# Mutating a minibinder against a bacterial thioesterase domain-containing protein

The target is a bacterial thioesterase domain-containing protein.

Target sequence: MIGNEPAGLGDTLGFVRIVTMEPGRASLEYRCGLHMCHSGGIAQGGFVAGWIDAAMAHAVIAKVGTDTVPMSLELKISYFAPTIPGLVIAEGWIENGGGRTLFAEGRLLDTNGKVLAKGTSTIRLLETKRVEQMTAS

Starting binder sequence: SSEEFEELLRRLIEEVKKNGYLDEEEVKEQFKEVFKKNGVDEEEAEEKGENFAVYLVIFFNYFGGDGNEESFEIIIKFFVNAFEKILSQ

All structures and binding effects described here are computed predictions rather than measurements.

## E47D/F52L/K85L

Tighter or looser binding after E47D/F52L/K85L?

Prediction: Much looser, so the starting design remains the reference. Binder D47 keeps the salt bridge to target K129, L52 still rests against target T66, and position 85 has no lasting contact either way. Binder F78 loses touch with target G65, but the contacts hardly explain so large a drop.

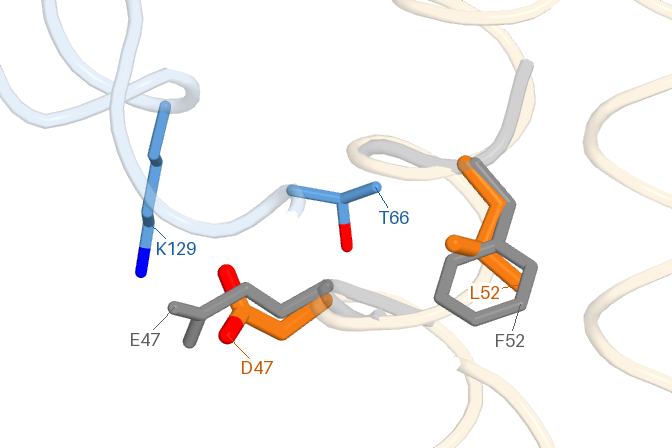
E47D and F52L beside target T66 and K129, with old side chains gray, new ones orange and target residues blue. Each close-up shows one of several predicted models, with close polar atoms joined by dashes; a bond that most other predictions lack is treated as absent in the text.

## F52L/F63Y/I75L

Suppose F52L/F63Y/I75L were present. Would this candidate be a poorer binder?

Prediction: Yes, a poorer one. Binder Y63 adds a hydrogen bond to target H58, and L75 settles against target I18. However, binder N61 loses its backbone hydrogen bond to target G10, and packing on target T66 and T128 thins. These losses may outweigh the gains.

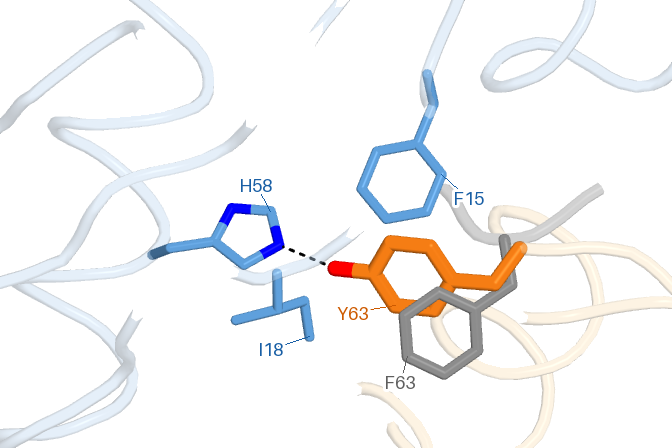
F63Y with target F15, I18 and H58.

## K48E

What does K48E do to affinity for the target?

Prediction: Reduces it. K48, on binder helix 3, forms a salt bridge with target D67. Glutamate puts a negative charge beside that aspartate, probably turning attraction into repulsion.

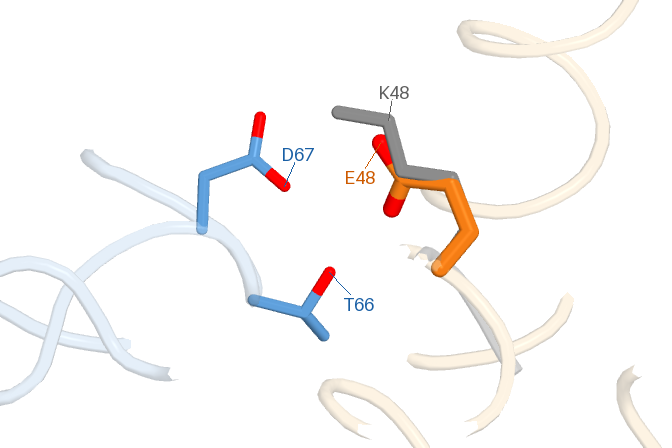
K48E with target T66 and D67.

## E47L

Tighter or looser binding after E47L?

Prediction: Neither, really, and the reference stays. Leucine still lies against target K129 but cannot form the glutamate's salt bridge. That charge pair seems to add little, perhaps because water competes for both partners.

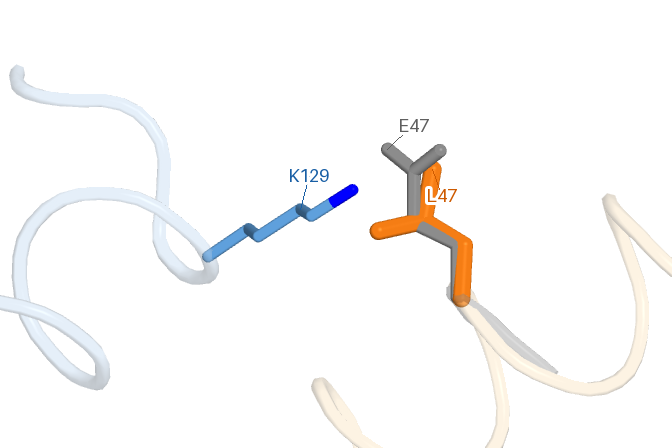
E47L beside target K129.

## S71V

Suppose the binder carried S71V. Would it bind more poorly?

Prediction: Yes, far more poorly. S71, on binder helix 4, sits against target I18 and hydrogen-bonds to its backbone. With valine, no reliable bound arrangement emerges. Valine is branched and lacks the hydroxyl, so the site probably needs a small hydrogen-bonding side chain.

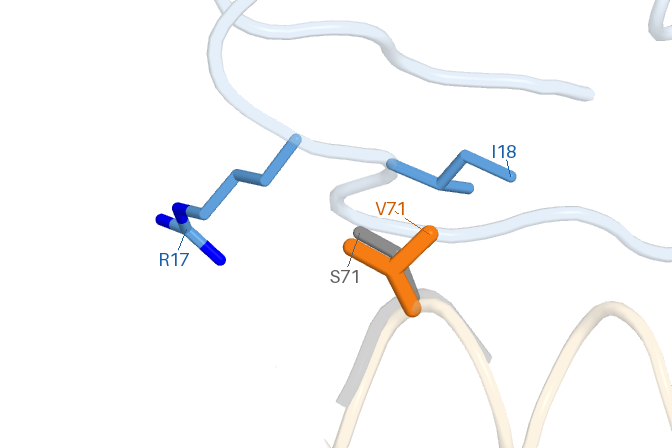
S71V laid onto the reference's pose, with target R17 and I18.

## E50L/Y62H/F78V

How does E50L/Y62H/F78V affect affinity?

Prediction: Reduces it greatly. Binder F78 spans target M21, I61, A62, G65 and T66, whereas valine reaches only M21. Binder H62 trades target L9 and A54 for F15 and a hydrogen bond to Y30, and L50 makes no stable contact. Binder N51 also loses its hydrogen bond to target D67. The lost aromatic packing at position 78 is a plausible cause, though it is not tested alone.

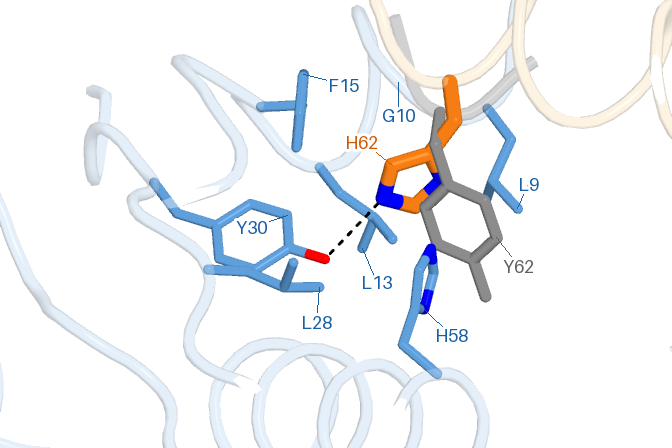
Y62H among target residues including L9, F15, Y30 and H58.

## E50P/F52I/K85Y

Tighter or looser binding with E50P/F52I/K85Y?

Prediction: Far looser, with no dependable placement on the target. In the reference, binder E50 lies near target E132, F52 leans on target T66, and K85 has no steady partner. Proline lacks the backbone NH that helices use and may distort helix 3, but the other mutations could contribute.

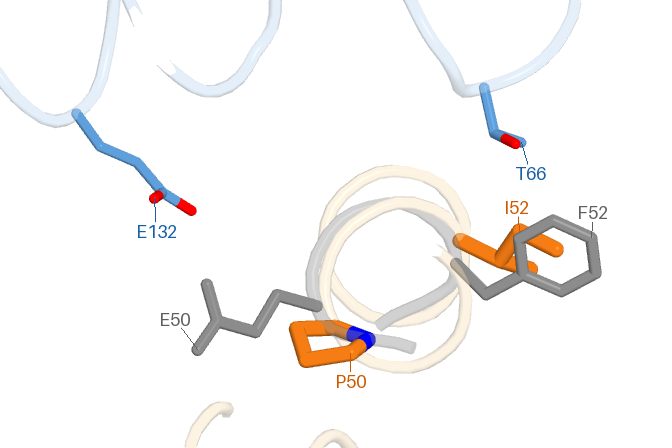
F52I and E50P with target T66 and E132.

## Y62S

Suppose Y62S were present. Would this candidate be a poorer binder?

Prediction: No, a better one, and it becomes the reference. Y62, late in binder helix 3, presses against target L9, A54 and H58, while serine only grazes target G10, F15 and H58. Reduced contact does not itself explain a gain; possibly the large ring fits awkwardly here.

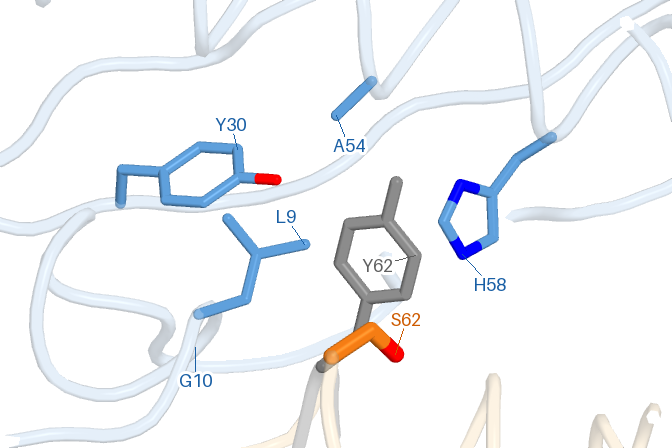
Y62S with target L9, G10, Y30, A54 and H58.

## I74Q/F78M/F79L

What does adding I74Q/F78M/F79L do to affinity?

Prediction: Reduces it sharply, leaving the binding arrangement uncertain. In the reference, binder I74 covers target I18 and M21, F78 fills the neighboring patch, and F79 brushes target T66. A polar glutamine and the removal of both rings probably erode this hydrophobic face of helix 4.

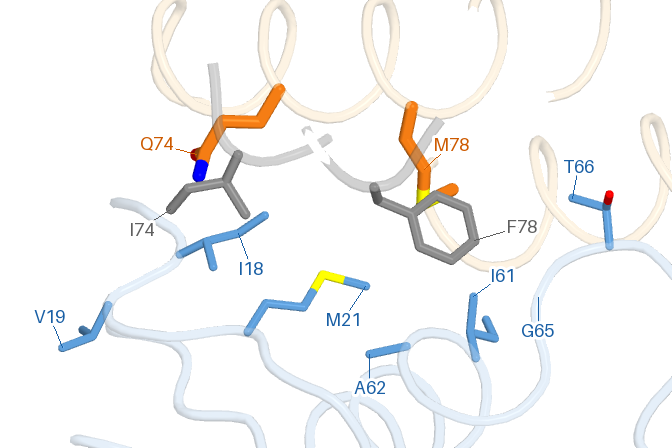
F78M and I74Q with target residues including I18, M21, I61 and T66.

## F63R

Tighter or looser binding after F63R?

Prediction: Much looser. Arginine keeps the phenylalanine's contacts with target F15 and I18 and adds a hydrogen bond to target H58. Holding a charge against these nonpolar residues likely costs more than that bond returns.

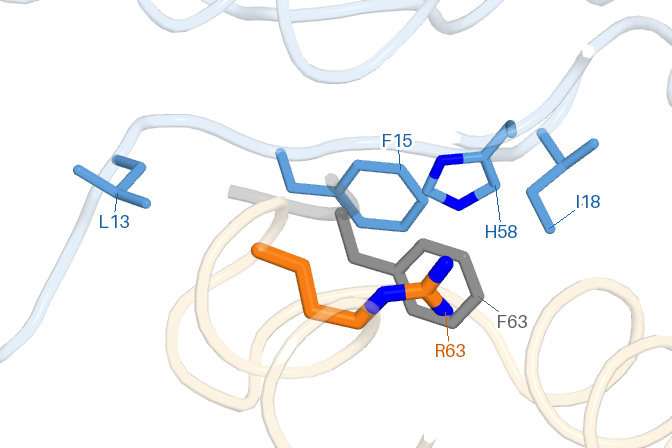
F63R with target L13, F15, I18 and H58, the old binder laid onto the new pose.

## V54L/S71K/I75E

Suppose the binder carried V54L/S71K/I75E. Would binding suffer?

Prediction: Yes, severely, and no convincing complex emerges. Leucine enlarges a side chain that meets target T128 and E132, while binder K71 and E75 put charges where the reference faces target I18. Losing binder S71 may be enough, judging from S71V, though the effects cannot be separated here.

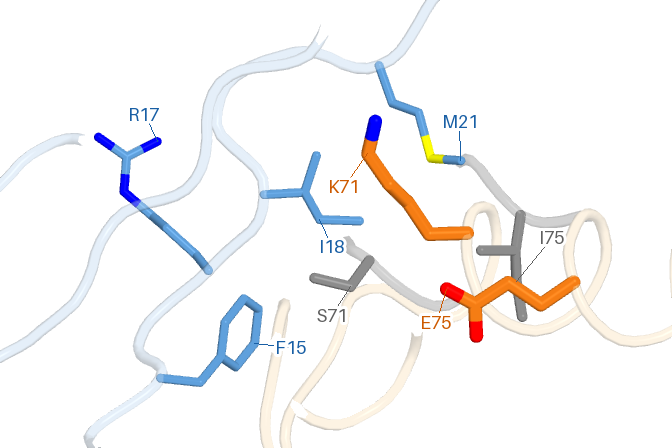
S71K and I75E with target F15, R17, I18 and M21.

## Y55H

What does Y55H do to affinity?

Prediction: Leaves it about the same, so the reference is unchanged. Binder Y55 contacts target I61, T66, T68 and V69. Histidine lies against target T66 and T128, keeps the hydrogen bond to the T68 backbone and adds one to that of T66. Binder F59 gains contact with target H58 and I61, which may offset the smaller ring.

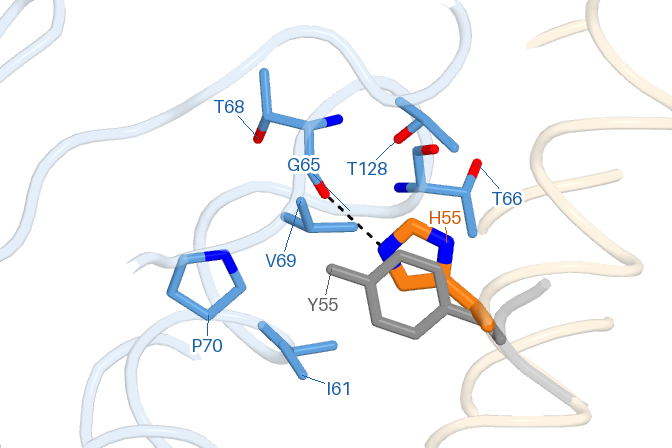
Y55H with target residues including I61, T66, T68, V69 and T128.

## E50D/F52W/F63Y

Tighter or looser binding after E50D/F52W/F63Y?

Prediction: Far looser. Binder W52 hydrogen-bonds to target T66 and D67, and Y63 to target H58, while position 50 stays unengaged. Yet the binder shifts, and its K28 loses a salt bridge to target E132. The larger rings may gain their bonds at the expense of overall fit.

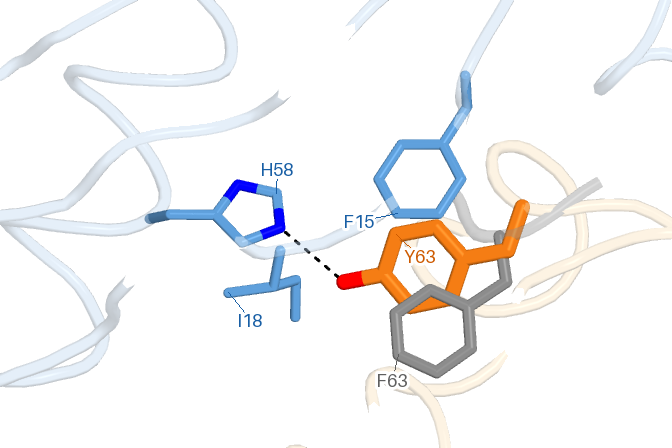
F63Y beside target F15, I18 and H58.

## E24Q

Suppose E24Q were present. Would this candidate be a poorer binder?

Prediction: No, about as good as before, and the mutation is not kept. On binder helix 2, glutamine removes a negative charge near target E132, but binder K28 loses its salt bridge to that same residue. The effects may cancel, or both may be minor.

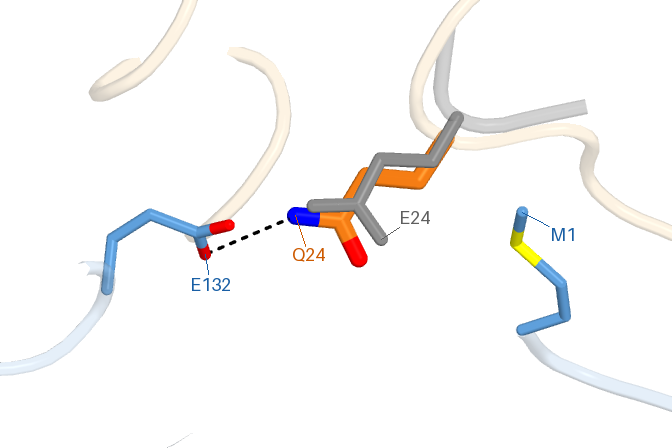
E24Q with target M1 and E132.

## E47K/Y55H/F63M

How does E47K/Y55H/F63M affect affinity?

Prediction: Raises it, and these mutations join Y62S in the reference. Binder position 47 switches its salt bridge from target K129 to E127. Binder H55 keeps the hydrogen bond to the target T68 backbone. Binder M63 touches target F15 but leaves I18, which binder I75 now covers, and binder F59 gains target H58 and I61. Since Y55H alone changes little, the gain presumably involves E47K, F63M or the combination.

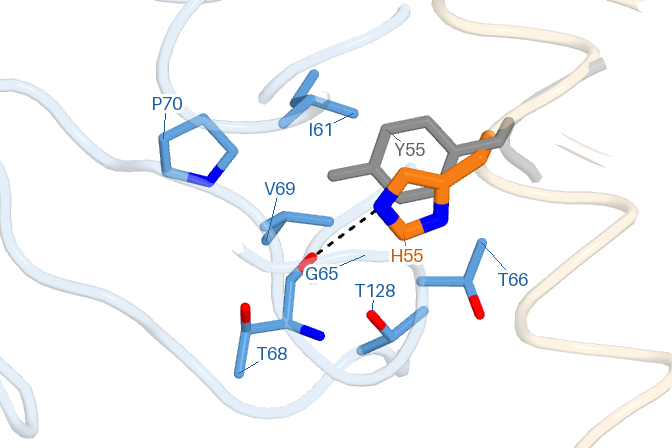
Y55H among target residues including I61, T66, T68 and T128.

## E24Y/F52L/E70L

Tighter or looser binding after E24Y/F52L/E70L?

Prediction: Much looser. Binder L52 still meets target T66, but Y24 and L70 find no stable partners, where the glutamates lay near target E132 and R17. Binder N51 gives up target T66 and D67 for a hydrogen bond to T128, and binder V54 loses its T128 contact. This suggests that helix 3 is less well seated.

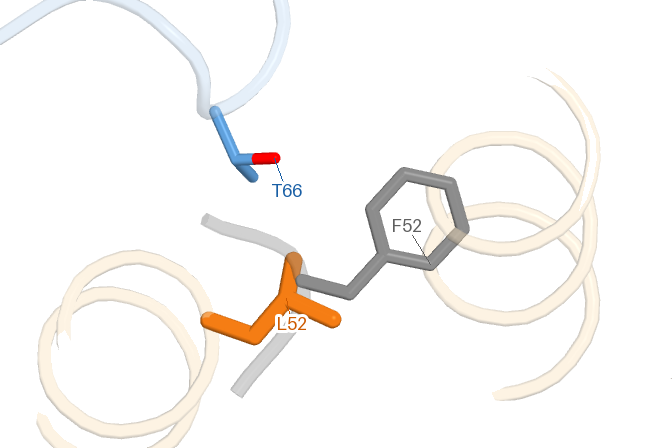
F52L beside target T66.

## The final design

The best design carries E47K/Y55H/Y62S/F63M and is predicted to bind far better than the start.

Final binder sequence: SSEEFEELLRRLIEEVKKNGYLDEEEVKEQFKEVFKKNGVDEEEAEKKGENFAVHLVIFFNSMGGDGNEESFEIIIKFFVNAFEKILSQ

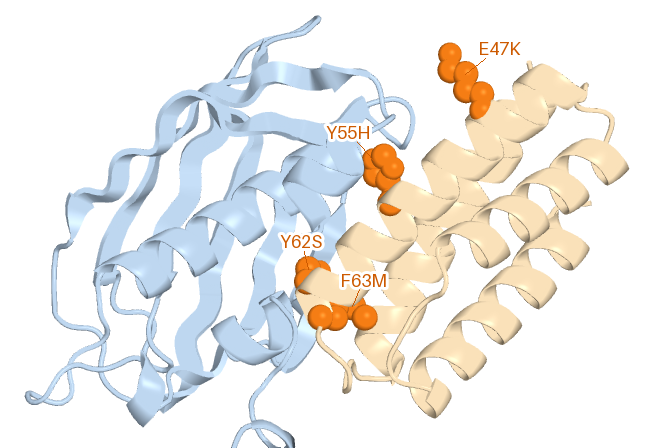
The whole final complex, with the target pale blue, the binder pale orange and side chains that differ from the start as orange spheres.

## What this target wants from a binder

The predictions favor a nonpolar center built from binder helices 3 and 4, with F59, M63, I74, I75 and F78 covering target F15, I18, M21 and I61. Binder F52, against target T66, also seems worth keeping: every candidate replacing it or F78 fares worse, although always with other mutations present.

Around that center, they favor compact hydrogen-bonding residues. Binder S71 bonds to the target I18 backbone, and binder N51 to target D67. Serine is preferred to tyrosine at binder position 62, where it bonds to target H58 in the final model. Binder position 55 accepts tyrosine or histidine, both reaching the target T68 backbone. Among charges, binder K48 suits target D67, while position 47 is more permissive.

The predictions disfavor an acid at binder position 48, bulkier replacements for S71, arginine at 63 and, less certainly, tyrosine at 63 or proline within helix 3. An added hydrogen bond does not by itself promise tighter predicted binding.